# A minibinder for a HEAT repeat protein

The target is a HEAT repeat domain-containing protein from an Anaerolineae bacterium.

Target sequence: MPQATMNKDIHALMIDLDDKDIKVRQRARQTLTAIGPPAVPQLINALYDPRDQIRWQSALILGHIGDGAAAPALVKILEDEALEVRWRAAESLAELECQALVPLLRALIHHPESPWLREGAHHALRILIIKSDLGELIKPILKAFDAIEPTITIPIAAATALQKLNQRDAQNVKY

Starting binder: VSAVERVRAELAERRAATGGASLLEILGDMLFDDDDDDDDDPAEYRAAVREVFQEVYDARQRELR

Modelled complex:
Amino acid sequence: MPQATMNKDIHALMIDLDDKDIKVRQRARQTLTAIGPPAVPQLINALYDPRDQIRWQSALILGHIGDGAAAPALVKILEDEALEVRWRAAESLAELECQALVPLLRALIHHPESPWLREGAHHALRILIIKSDLGELIKPILKAFDAIEPTITIPIAAATALQKLNQRDAQNVKY
Amino acid sequence: VSAVERVRAELAERRAATGGASLLEILGDMLFDDDDDDDDDPAEYRAAVREVFQEVYDARQRELR
Repeated sequence: MPQATMNKDIHALMIDLDDKDIKVRQRARQTLTAIGPPAVPQLINALYDPRDQIRWQSALILGHIGDGAAAPALVKILEDEALEVRWRAAESLAELECQALVPLLRALIHHPESPWLREGAHHALRILIIKSDLGELIKPILKAFDAIEPTITIPIAAATALQKLNQRDAQNVKY
Repeated sequence: VSAVERVRAELAERRAATGGASLLEILGDMLFDDDDDDDDDPAEYRAAVREVFQEVYDARQRELR
């Protein structure tokens, strides 16, 4: 398919996400999910839409597509003002599985004082530990959430986990 | 019957009718569905949906502990 034609089709579907008819919105979500990675750039842009409905639907579709390219943007919207958007982003990050881990760790290192980021990352990590074989990397981070000063313990645990991941990547090359 | 109780009943009904949609997806659609022409104040309906949203979120957090 020509990329220019695909982009016009995706743009029309993004418009349909704001349709007043729930059936049109649901069909657009299903179609964008089926298109997959080609839709990801426009969906990432929509994560910054001023309408919480559009941010919520974009986060939902990005999780369903499962392309790790969305993970950094989804981590940023863990700080969204709307609970429903923050929750959707955390669930979608968990659906990205291991692809979400490095962006989550970087955010915990660099923004240790954000309560919403901590809450959303905690949520995503508790799902990830169940869904992956990354338990040895994740368990120390989860313990840091339970510590007396999580703003101190979490970034230390996240940095340690990231260092271990970088060592594994240097040996395995792919991630 | 309170607005929150009506929203809970609607949620249960939509869950039964949709075999594939997640609870969060159904609640999001309820929150943003502007086809809901209930005679009651739309702000009251949205507030009730947000209360059920918070209720479900809190239950999910307890489950993950």

All structures and binding changes here are computed predictions, not laboratory observations.

## Helix 2 and the loop that follows

The binder's Phe32 rests against the target's Asp52, Gln53, Trp56 and Glu84. Does changing Phe32 to Asp leave binding intact?

Yes, predicted binding is essentially untouched, and the starting design remains the current lead. Asp32 keeps the Gln53 contact and hydrogen-bonds to Trp56, which may make up for the lost ring.

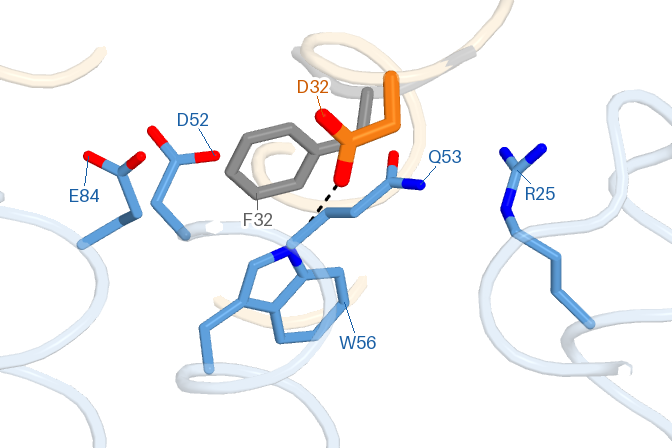
Phe32 to Asp near the target's Asp52, Gln53, Trp56 and Glu84, with the old side chain gray, the new one orange and target residues blue. Each close-up shows one of several predicted models, with close polar atoms joined by dashes; some don't hold up in repeat predictions, and the text doesn't count them.

The binder's Asp33 only grazes the target's Ile22 and Arg25. What would you expect from changing Asp33 to Ala?

Probably nothing: the model rates it about level, so Asp33 stays. Alanine still brushes Arg25, and the binder's Phe32 gains a backbone hydrogen bond to that arginine. The aspartate was apparently contributing little.

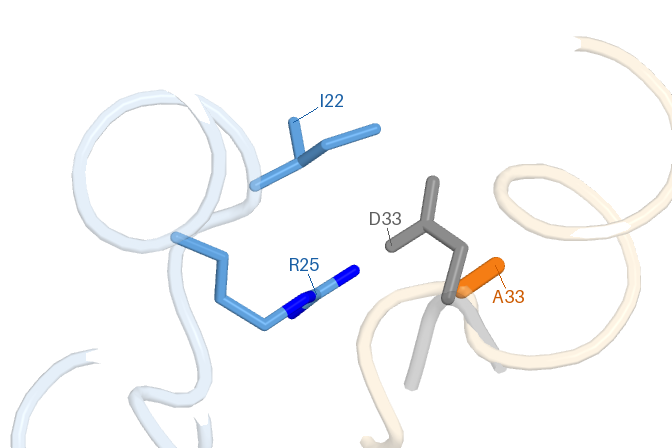
Asp33 to Ala, with the target's Ile22 and Arg25.

The binder's Asp35, in the same loop, makes no lasting contact with the target. Is binding lost on changing Asp35 to Glu?

No, it is predicted to be preserved, and the current lead stands. Glutamate carries the same charge and, despite its extra length, finds no steady partner either.

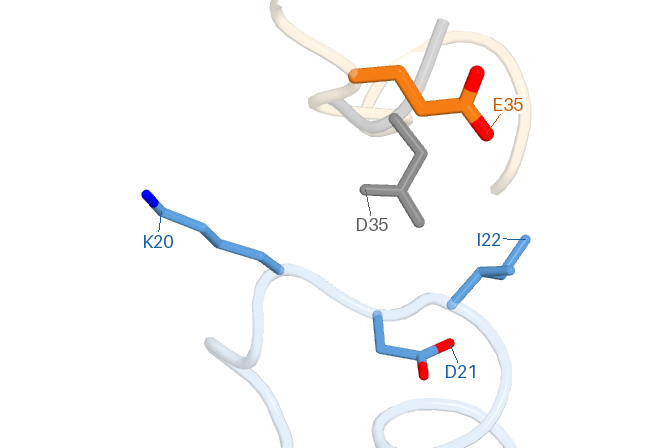
Asp35 to Glu, with the target's Lys20, Asp21 and Ile22.

The binder's Leu24 lies against the target's Trp87, Arg88 and Glu91. Suppose someone changed Leu24 to Ser. Would that be an upgrade?

Yes, a predicted upgrade, and this variant becomes the current lead. Ser24 still touches Trp87 and hydrogen-bonds to Glu91. Nearby contacts rearrange: the binder's Phe32 backbone bonds to the target's Arg25, while the binder's Glu25 loses its salt bridge to the target's Arg29. A small polar side chain may suit this charged edge better than leucine.

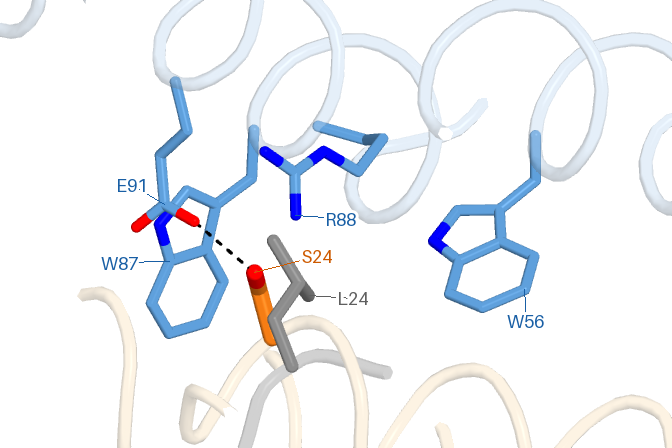
Leu24 to Ser, with the target's Trp87, Arg88 and Glu91.

## Helices 1 and 2

The binder's Val7, in helix 1, has no steady contact with the target. Does binding survive changing Val7 to Ile?

Yes, it is essentially unchanged in the model, and valine stays. Ile7 does not engage the target either. A few contacts shift elsewhere, with no evident net effect.

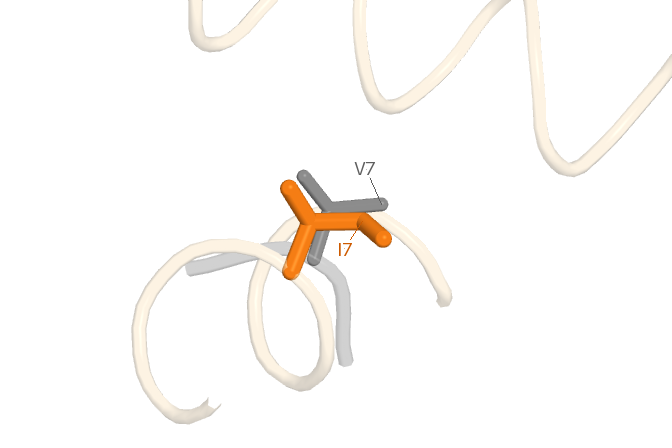
Val7 to Ile, with no target residue close enough to draw.

The binder's Leu31 leans on the target's Glu84. What would changing Leu31 to Gly do to binding, if anything?

Probably weaken it, according to the prediction, so leucine is kept. Gly31 has no lasting contact, and binder residues 32 to 34 lose their interactions with the target's Ile22 and Arg25. Glycine removes the side chain and tends to loosen helices, which could unsettle the end of helix 2.

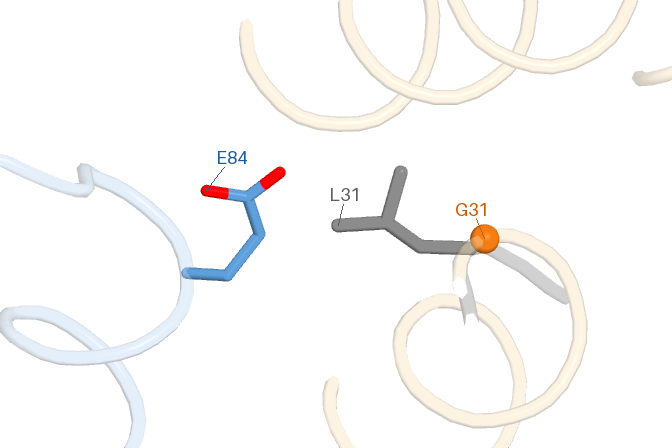
Leu31 to Gly, with the target's Glu84.

## The middle of helix 3 and the end of helix 2

The binder's Phe53 sits on the target's Glu84 and Trp87, and its Gln61 hydrogen-bonds to the target's His123. Is binding lost on changing both Phe53 to Ala and Gln61 to Ala?

Yes, predicted binding declines, and neither change is kept. Ala53 scarcely reaches the target's Leu83 and Trp87, and Ala61 only skims Arg126. The binder's Asp33 gains salt bridges to Arg25 and Arg29, evidently without compensating. Lost packing at position 53 is a plausible cause, but this variant cannot separate the two changes.

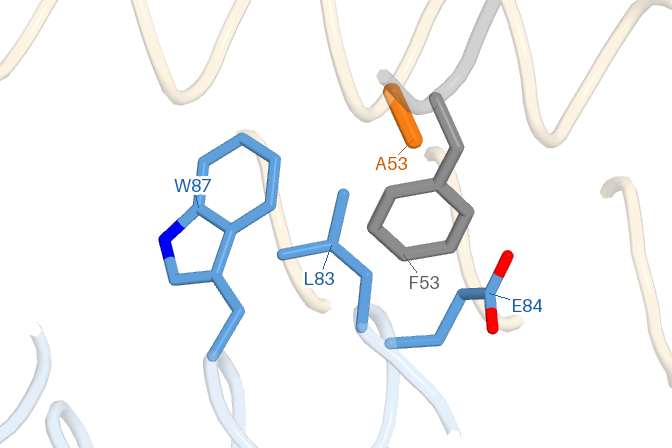
Phe53 to Ala, with the target's Leu83, Glu84 and Trp87.

In the current lead, the binder's Gln61 still bonds to the target's His123. Would swapping Gln61 to Tyr be an upgrade?

No, the model calls it more of a wash, and glutamine stays. Tyr61 gives up the hydrogen bond and lies against the target's Glu119 and His122, seemingly an even trade.

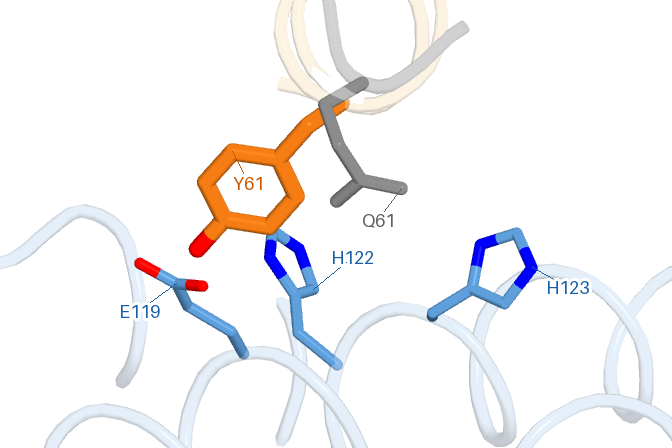
Gln61 to Tyr, with the target's Glu119, His122 and His123.

The binder's Phe32 covers the target's Asp52, Gln53, Trp56 and Glu84, and its backbone bonds to Arg25. Does changing Phe32 to Leu leave binding intact?

No, it impairs predicted binding and is dropped. Leu32 touches Gln53, Trp56 and Gln57, but loses Asp52, Glu84 and the backbone bond. Since aspartate was tolerated in the starting design, the site may accept either a broad ring or a hydrogen-bonding side chain, and leucine is neither.

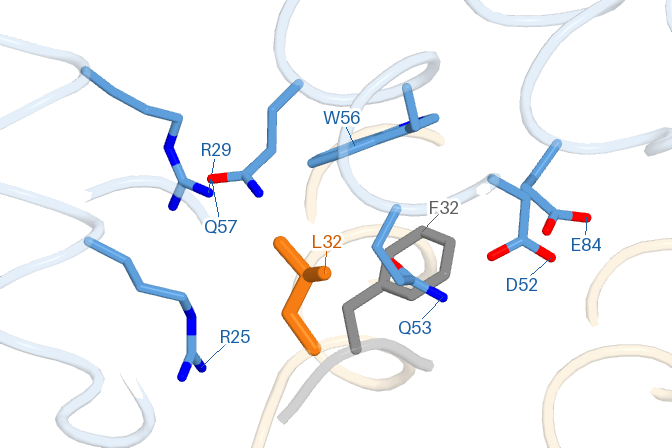
Phe32 to Leu, with the target's Arg25, Asp52, Gln53, Trp56, Gln57 and Glu84.

## Helix 3 and the tail

The binder's Arg50 forms salt bridges with the target's Asp52 and Glu84. What would you expect from changing Arg50 to Gln?

Probably nothing, as computed binding is about the same, and arginine stays. Gln50 hardly touches Glu84, while the binder's Ser22 gains a hydrogen bond to the target's Arg88. The salt bridges appear dispensable, at least with a polar replacement.

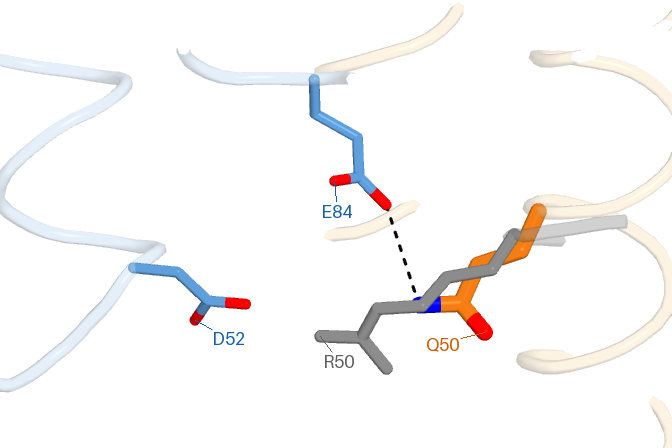
Arg50 to Gln, with the target's Asp52 and Glu84.

The binder's last residue, Arg65, just brushes the target's Arg126. Is binding lost on changing Arg65 to Lys?

No, it holds in the prediction, and the current lead is unchanged. Lys65 makes no steady contact, but there was probably little to lose.

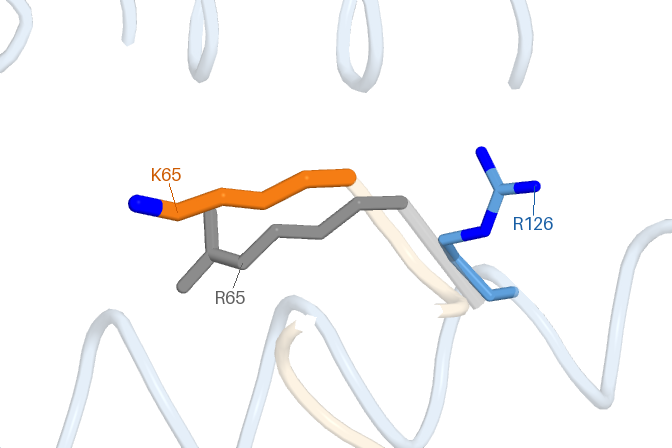
Arg65 to Lys, with the target's Arg126.

The binder's Arg50 still pairs with the target's Asp52 and Glu84. Suppose someone changed Arg50 to Phe. Would that be an upgrade?

No, a large predicted downgrade, and it is discarded. The model cannot place this binder reliably, so there are no new contacts to interpret. Lost charge alone is an unlikely explanation, given that glutamine was tolerated. A rigid, oily ring may fit poorly between acidic side chains that need water or polar partners.

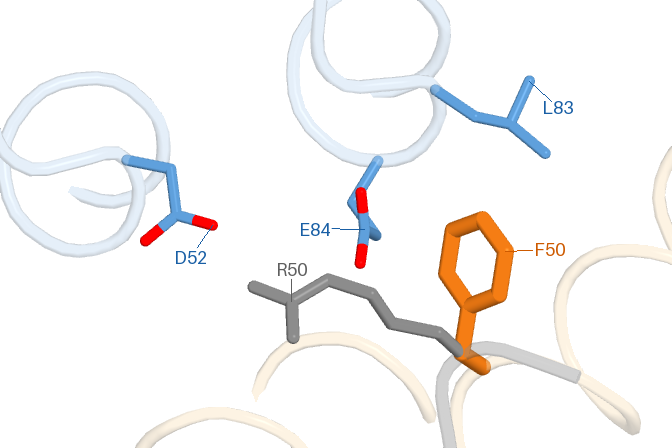
Arg50 to Phe, with the target's Asp52, Leu83 and Glu84.

## Around the target's Trp56 and Trp87

The binder's Phe32 contacts the target's Arg25, Asp52, Gln53, Trp56 and Glu84, and its Asp33 rests on the target's Ile22. Does changing Phe32 to Tyr together with Asp33 to Asn leave binding intact?

Yes, and it improves predicted binding, making this variant the current lead. Tyr32 keeps a ring against Gln53 and Trp56 and hydrogen-bonds to Asp52, while Asn33 hydrogen-bonds to Arg25. Tyrosine's combination of ring and hydroxyl plausibly suits this partly acidic patch, though neither change can be credited alone.

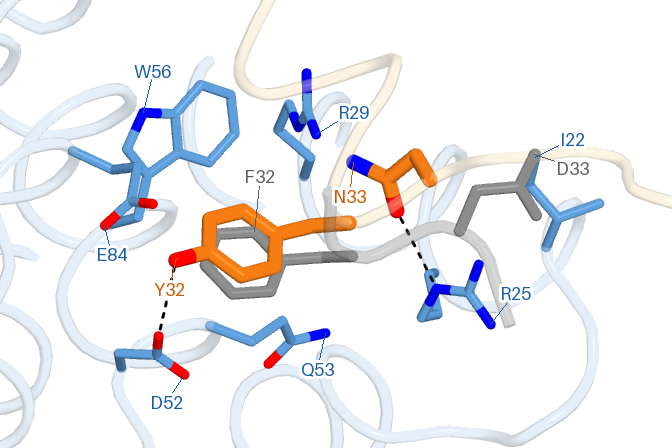
Phe32 to Tyr and Asp33 to Asn, with the target's Ile22, Arg25, Asp52, Gln53, Trp56 and Glu84.

The binder's Phe53 presses on the target's Glu84 and Trp87. What would changing Phe53 to Ile do to binding?

Probably strengthen it, the model indicates, and this variant takes over as the current lead. Ile53 keeps those contacts and adds Leu83. The binder's Leu27 now meets Trp87, and its Tyr32 hydrogen-bonds to Glu84. A compact, branched side chain may let both helices settle more snugly. Ser24 loses its hydrogen bond to the target's Glu91, so that bond seems inessential.

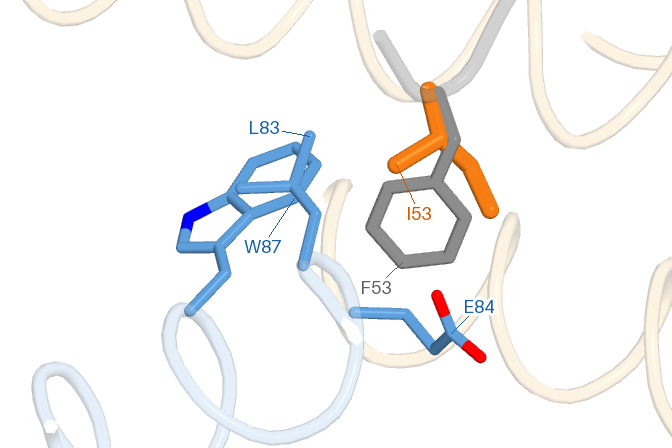
Phe53 to Ile, with the target's Leu83, Glu84 and Trp87.

The binder's Glu25 lies against the target's Leu60. Is binding lost on changing Glu25 to Leu?

No, it is preserved in the model, and glutamate stays. Leu25 touches both Leu60 and Trp56. The contacts do not explain why this extra hydrophobic packing brings no gain.

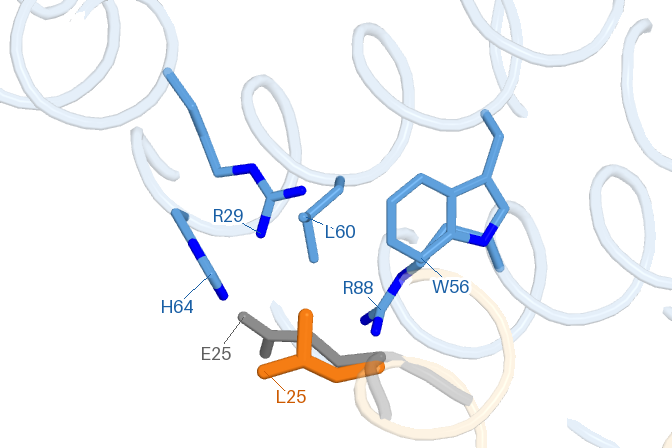
Glu25 to Leu, with the target's Arg29, Trp56 and Leu60.

The binder's Arg60 now only skims the target's His123 and Ile127. Would swapping Arg60 to Glu be an upgrade?

No, it is predicted to be a wash, and arginine stays. Glu60 packs against and hydrogen-bonds to the target's Trp87, but sits near the likewise negative Glu91. Repulsion may cancel the benefit.

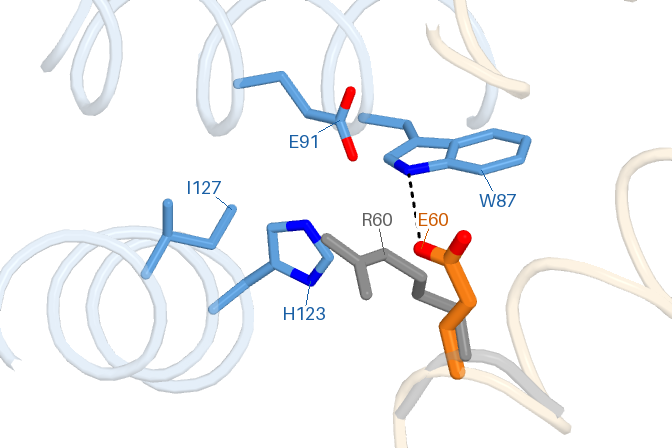
Arg60 to Glu, with the target's Trp87, Glu91, His123 and Ile127.

## The interface as a whole

The best design carries Leu24 to Ser, Phe32 to Tyr, Asp33 to Asn and Phe53 to Ile. It is predicted to bind far better than the start, with a confidently modelled interface.

Final binder: VSAVERVRAELAERRAATGGASLSEILGDMLYNDDDDDDDDPAEYRAAVREVIQEVYDARQRELR

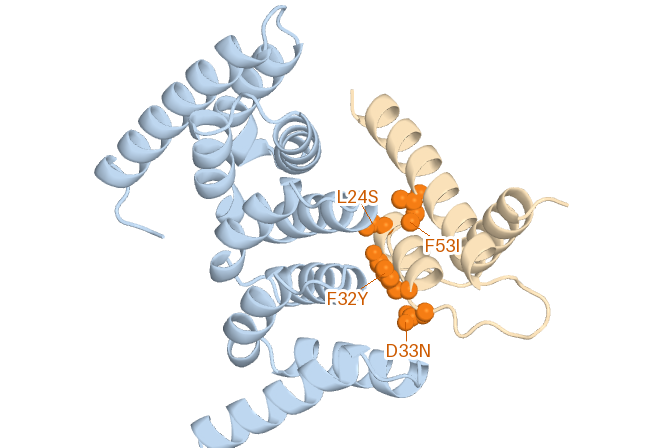
The final complex, with the target pale blue, the binder pale orange and side chains that differ from the start as orange spheres.

What does this target want from a binder?

The predictions favor hydrophobic packing around the target's Trp87 and Leu83, with polar groups toward the surrounding charges. The binder's Leu23, Leu27, Ile53, Val56 and Tyr57 gather on Trp87, with isoleucine preferred over phenylalanine at 53. At binder position 24, small polar serine is favored over leucine.

Leu31 supplies packing against the target's Glu84. Tyr32 and Asn33 are favored as a pair, placing a ring on the target's Trp56 and hydrogen bonds on Asp52, Glu84 and Arg25. Binder position 50 appears to need a polar side chain, though not necessarily a charged one. The changes tried singly at 7, 25, 35, 60, 61 and 65 make little predicted difference.

The predictions argue against glycine at 31, leucine at 32, alanines at 53 and 61 together and, most strongly, phenylalanine at 50 beside the target's acidic residues.